Nanobody substitutions against a bacterial NTF2 fold domain-containing protein

The starting design was a nanobody (VHH) modelled against helices and loops of a bacterial NTF2 fold domain-containing protein.

Target: MNLSHREPSLFSKTAWAVVFALLFSSVAIAEHSYTPPQGFVPDERTAISVAEAILTPIYGSNKIRSERPFKAMLKGDVWVVSGSLPRGWGGGVAVIELRKDDGRVLRVSHGK

Starting design: EVQLVESGGGLVQAGGSLRLSCVASGIDIRYGILAWYRQPPGNERDWVATILGGFTYYADSVKGRFTVSRDNAKNTLYLQMNSLEPEDTATYYCWDFNHQIWGQGTLVTVSS

Its CDR1 sat on target P36, F40, V41 and V50, with framework W47 on target A53 and P57. CDR2 covered the target's D102 to V105 loop, and CDR3 lay along the helix carrying R45 and S49. Numbering is sequential along each chain, not an antibody scheme. All structures and binding effects here were computed, not measured. Each design was built on and compared with the best so far, called the reference.

1. Introducing L to F at position 52 gave a decline in predicted binding. Binder L52 had packed against target F40 and G103, and the variant could not be placed reliably. A rigid ring may have been too bulky for that space.

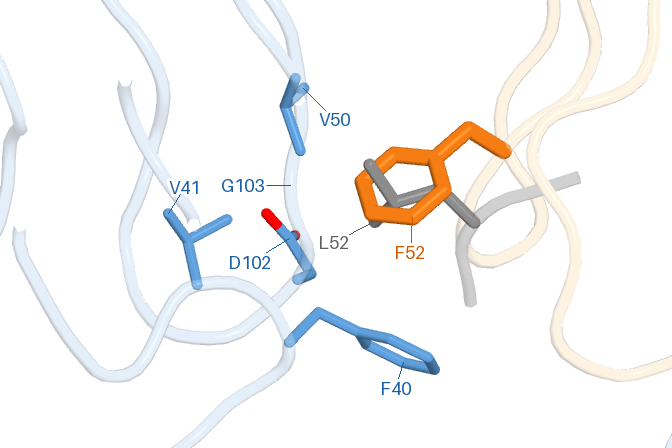
L to F at position 52 near target F40 and G103, with the old side chain gray, the new one orange and target residues blue. Each close-up shows one of several predicted models, with close polar atoms joined by dashes; the discussion ignores those that don't recur across predictions.

2. Owing to G to F at position 53 and F to N at position 55, the modelled complex weakened. Binder G53 had grazed target F40 and D102, while F55 lay on target D102 and R104. No dependable pose emerged, so added bulk and the lost ring were both suspects.

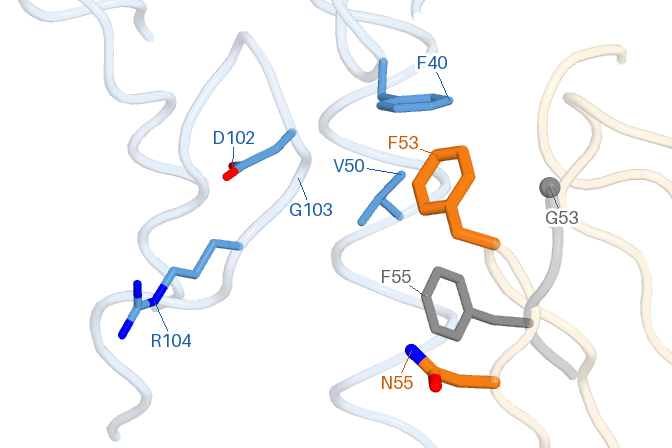
G to F at 53 and F to N at 55, near target F40, D102 and R104.

3. With Y to G at position 31 and F to N at position 55, predicted binding went down. Binder Y31 had rested on target P36, a typical ring-on-proline contact. The pair removed aromatic surface from both CDR1 and CDR2, and the placement became uncertain.

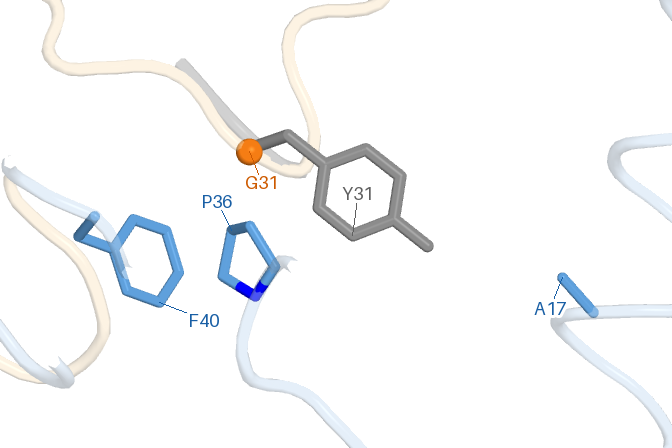
Y to G at 31, overlaid on the earlier pose beside target P36 and F40.

4. Introducing G to W at position 53 and F to Y at position 55 lowered predicted binding and left no convincing pose. Tyrosine preserved the ring that had met target D102 and R104, so crowding by tryptophan was plausible, though the substitutions were not separated.

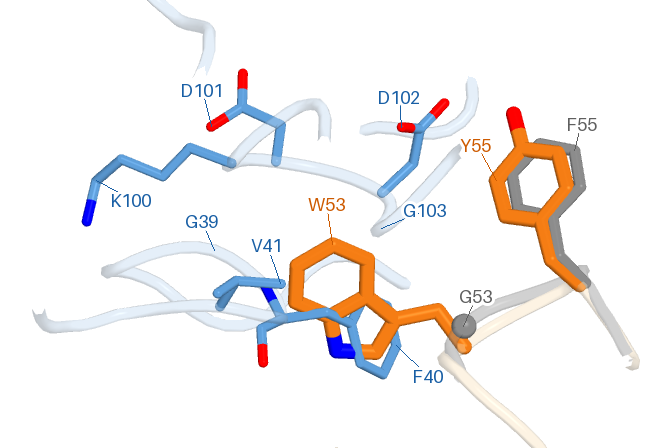
G to W at 53 and F to Y at 55, overlaid on the earlier pose near target F40 and D102.

5. With R to T at position 30 and I to T at position 33, the computed complex weakened. Binder R30 had only brushed target F40, but I33 had sat among target F40, V41 and V50. The new pose was unreliable; a hydroxyl may have suited that greasy patch poorly.

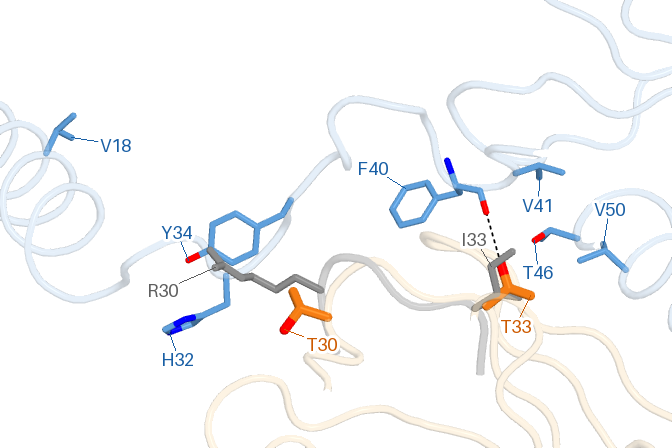
R to T at 30 and I to T at 33, near target F40, V41 and V50.

6. What happened to predicted binding with F to G at position 55 was that it fell. Glycine left no side chain to cover target D102 and R104, and the nanobody had no clear placement. This lone substitution suggested that the ring's packing mattered, even against charged residues.

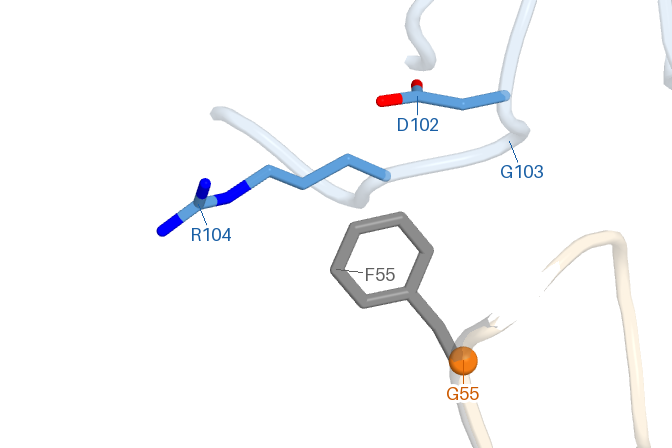
F to G at 55, overlaid on the earlier pose beside target D102, G103 and R104.

7. Introducing Y to F at position 57 and F to Y at position 97 reduced predicted binding, with no trustworthy pose. Binder Y57 had packed on target I54 and V105 and hydrogen-bonded to the backbone of target G103 and V105. Binder F97 had lain on target S49, V50 and A53. Removing one hydroxyl or adding the other could have been responsible.

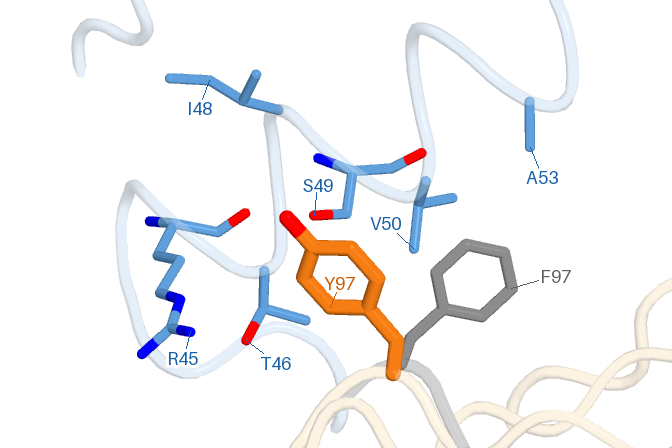
F to Y at 97, overlaid on the earlier pose near target S49, V50 and A53.

8. Owing to G to W at position 53 and Q to E at position 100, the modelled complex weakened. Binder Q100 had packed on target R45 and hydrogen-bonded to target S49. Glutamate might have been expected to pair with that arginine, but it arrived with the bulky tryptophan, and no firm pose showed what either did.

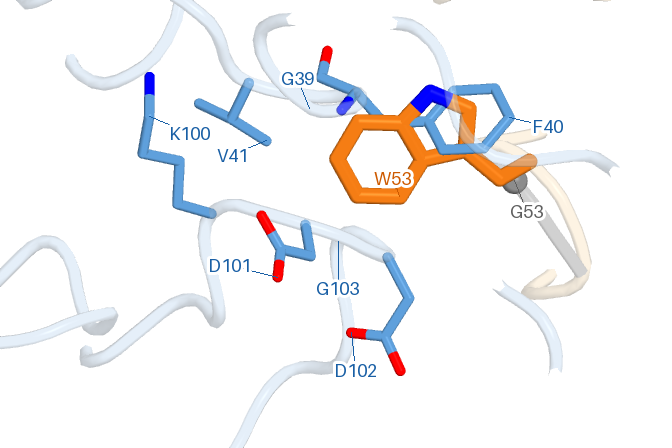
G to W at 53, overlaid on the earlier pose near target F40 and D102.

9. With G to I at position 53 alone, predicted binding dropped and the pose was uncertain. The glycine had scarcely touched target F40 and D102, so its value probably lay in leaving room or permitting a backbone turn that side chains disfavor.

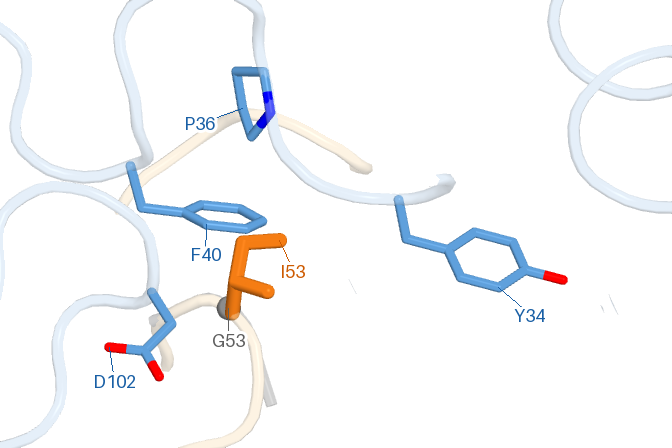
G to I at 53, overlaid on the earlier pose near target F40 and D102.

10. Introducing G to R at position 54 and Q to R at position 100 improved predicted binding. Binder position 54 went from no steady contact to grazing target S33 and D102. Binder R100 still packed on target R45, now with like charges close together, but lacked the hydrogen bond to target S49. Binder I33 also left target F40. These contacts did not explain the gain. This design became the reference.

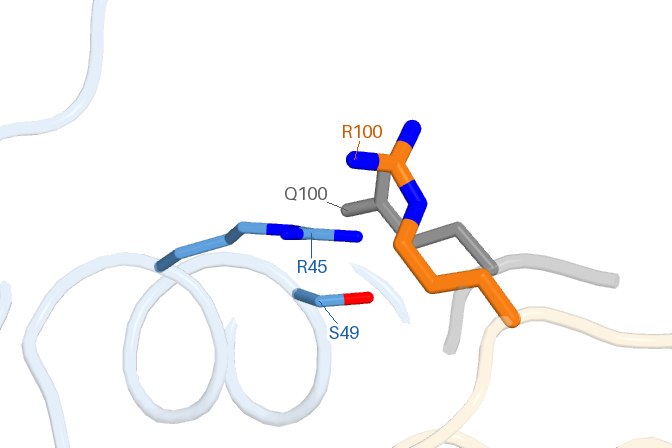
Q to R at 100, beside target R45 and S49.

11. With Y to G at position 31 and F to N at position 55 on the new reference, the computed complex weakened sharply. Binder Y31 had been covering target Y34 and P36, and F55 target D102 and R104. As in design 3, stripping both rings left no credible pose.

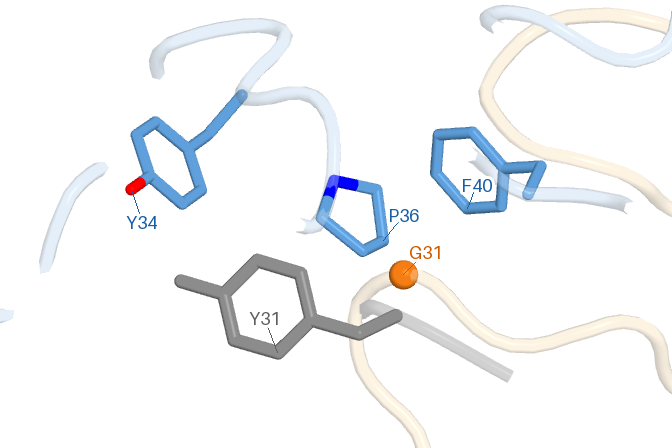
Y to G at 31, overlaid on the earlier pose near target Y34 and P36.

12. What happened to predicted binding with Y to M at position 31 and I to V at position 33 was that it rose. Binder M31 kept the packing on target Y34 and P36, so a flexible nonpolar chain could apparently replace the ring. Binder V33 met target F40, whereas I33 had met target V50. Neither substitution could be credited alone, and both were carried forward.

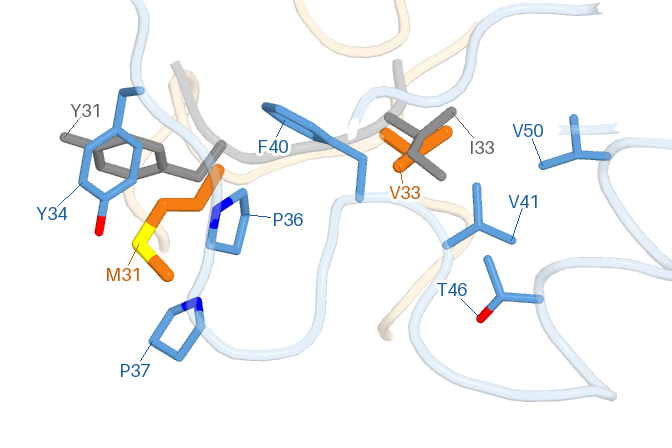
Y to M at 31 and I to V at 33, near target Y34, P36, F40 and V50.

13. Introducing F to H at position 97 brought a large improvement in predicted binding. Binder H97 kept the packing on target S49 and V50, gave up target A53 and hydrogen-bonded to S49. Binder W95 also gained a hydrogen bond to that serine, F55 reached target G103, and V33 shifted from target F40 to T46. A smaller, polar ring probably satisfied the serine's hydroxyl while letting its neighbors settle. This became the reference.

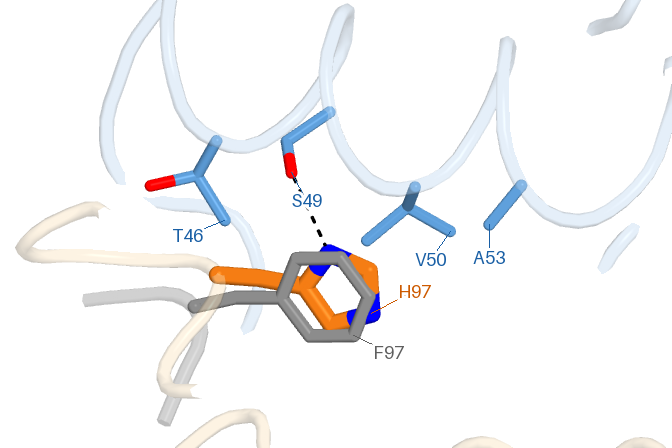
F to H at 97, beside target S49, V50 and A53.

14. Owing to G to S at position 53 and W to Y at position 95, the modelled complex weakened. Binder S53 packed on target F40 and D102, but Y95 only skimmed target S49, losing the tryptophan's hydrogen bond. Binder L52 came off target F40 and V41, and V33 off target T46. The new packing apparently did not repay those losses.

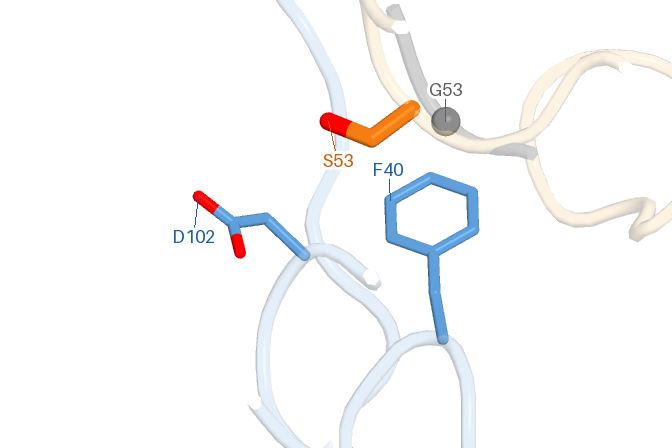
G to S at 53, beside target F40 and D102.

15. With D to T at position 28 and I to V at position 29, predicted binding stayed about the same. Neither binder position held a steady target contact before or after, which likely explained the indifference. The reference was kept.

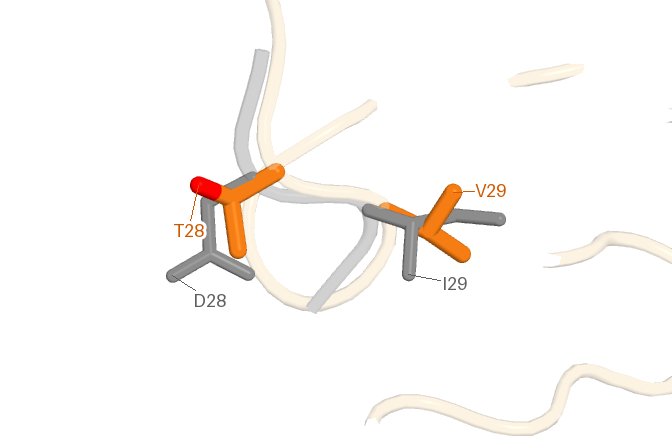
D to T at 28 and I to V at 29, with no target residue close enough to draw.

16. Introducing Y to M at position 57 caused a steep decline in predicted binding, with no reliable pose. Methionine was nonpolar enough for target I54 and V105, but offered neither a ring nor a hydroxyl for the backbone of target G103 and V105. The tyrosine appeared to be an anchor.

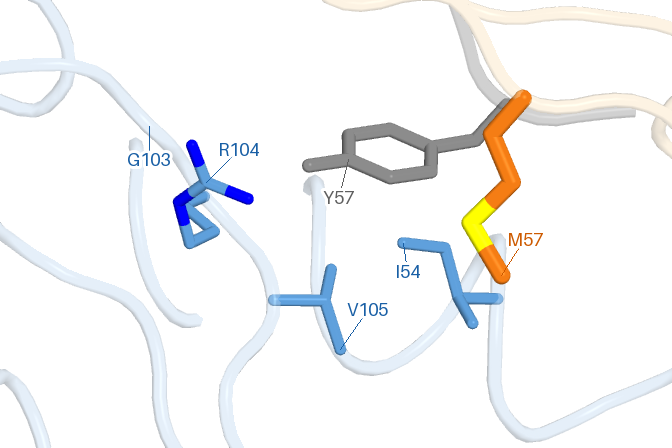
Y to M at 57, overlaid on the earlier pose near target I54, G103 and V105.

17. With T to I at position 56 and N to R at position 98, the computed complex held about as well as before. Binder position 56 had no steady contact either way. Binder R98 traded the asparagine's hydrogen bond to target T46 for packing on target P42 and T46. Meanwhile binder V33 left T46, and R100 lost a hydrogen bond to the backbone of target R45. Gains and losses seemed to cancel, and the reference stood.

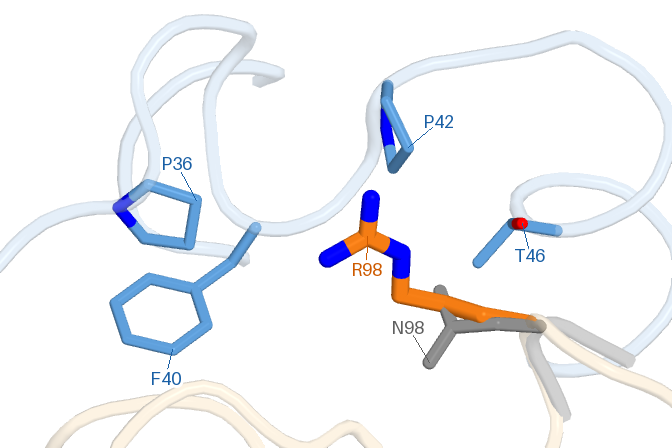
N to R at 98, near target P42 and T46.

18. What happened to predicted binding with G to L at position 53 and Y to F at position 57 was that it fell heavily. Leucine added bulk where glycine had grazed target F40 and D102, and phenylalanine lacked the hydroxyl for the backbone of target G103 and V105. With the pose unresolved, either could have been the cause.

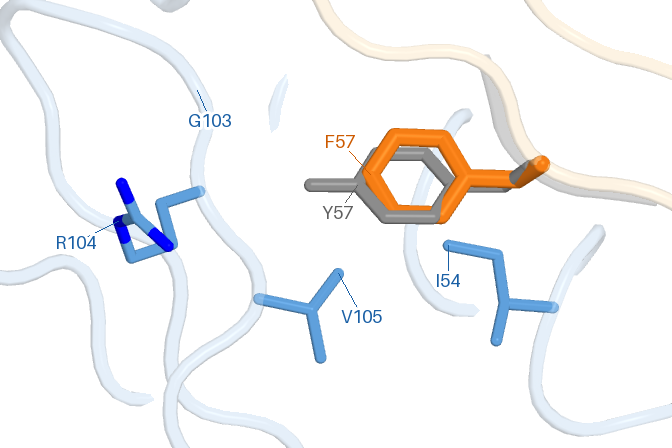
Y to F at 57, overlaid on the earlier pose near target I54, G103 and V105.

The best overall was design 13, with a confidently modelled interface and far better predicted binding than the start. It carried M31, V33, R54, H97 and R100.

Final design: EVQLVESGGGLVQAGGSLRLSCVASGIDIRMGVLAWYRQPPGNERDWVATILGRFTYYADSVKGRFTVSRDNAKNTLYLQMNSLEPEDTATYYCWDHNHRIWGQGTLVTVSS

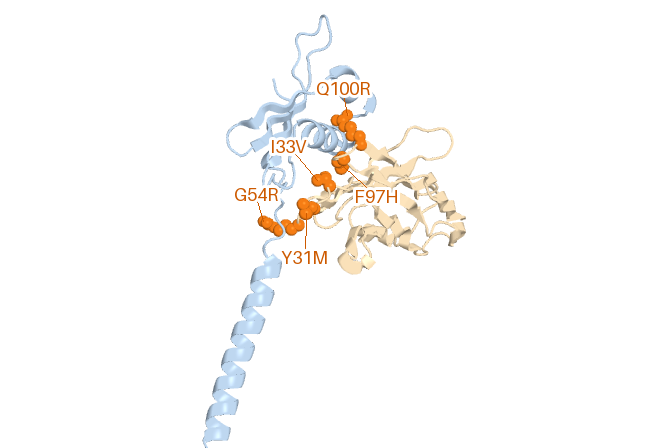
The whole final complex, with the target pale blue, the binder pale orange and the side chains changed from the start as orange spheres.

The predictions favored a CDR2 fitted closely to the target's D102 to V105 loop: leucine at binder position 52, phenylalanine at 55, and tyrosine at 57 to hydrogen-bond to the backbone. Against the target helix they favored polar partners, with binder H97 and W95 bonding to target S49 and N98 to T46, though position 98 seemed tolerant. Nonpolar side chains suited binder positions 31 and 33, over target P36 and T46. In the framework, W47 covered target A53, I54 and P57, and E44 formed a salt bridge with target R65, but neither was varied. Binder R54 and R100 were favored as a pair despite lying near target R104 and R45, so they taught no general rule about charge.

The predictions argued against any of the side chains tried at binder position 53, a ring at 52, and replacing F55 or Y57. Stripping position 31, putting threonine at 33 and replacing W95 also looked unfavorable, although each was tested only alongside another substitution.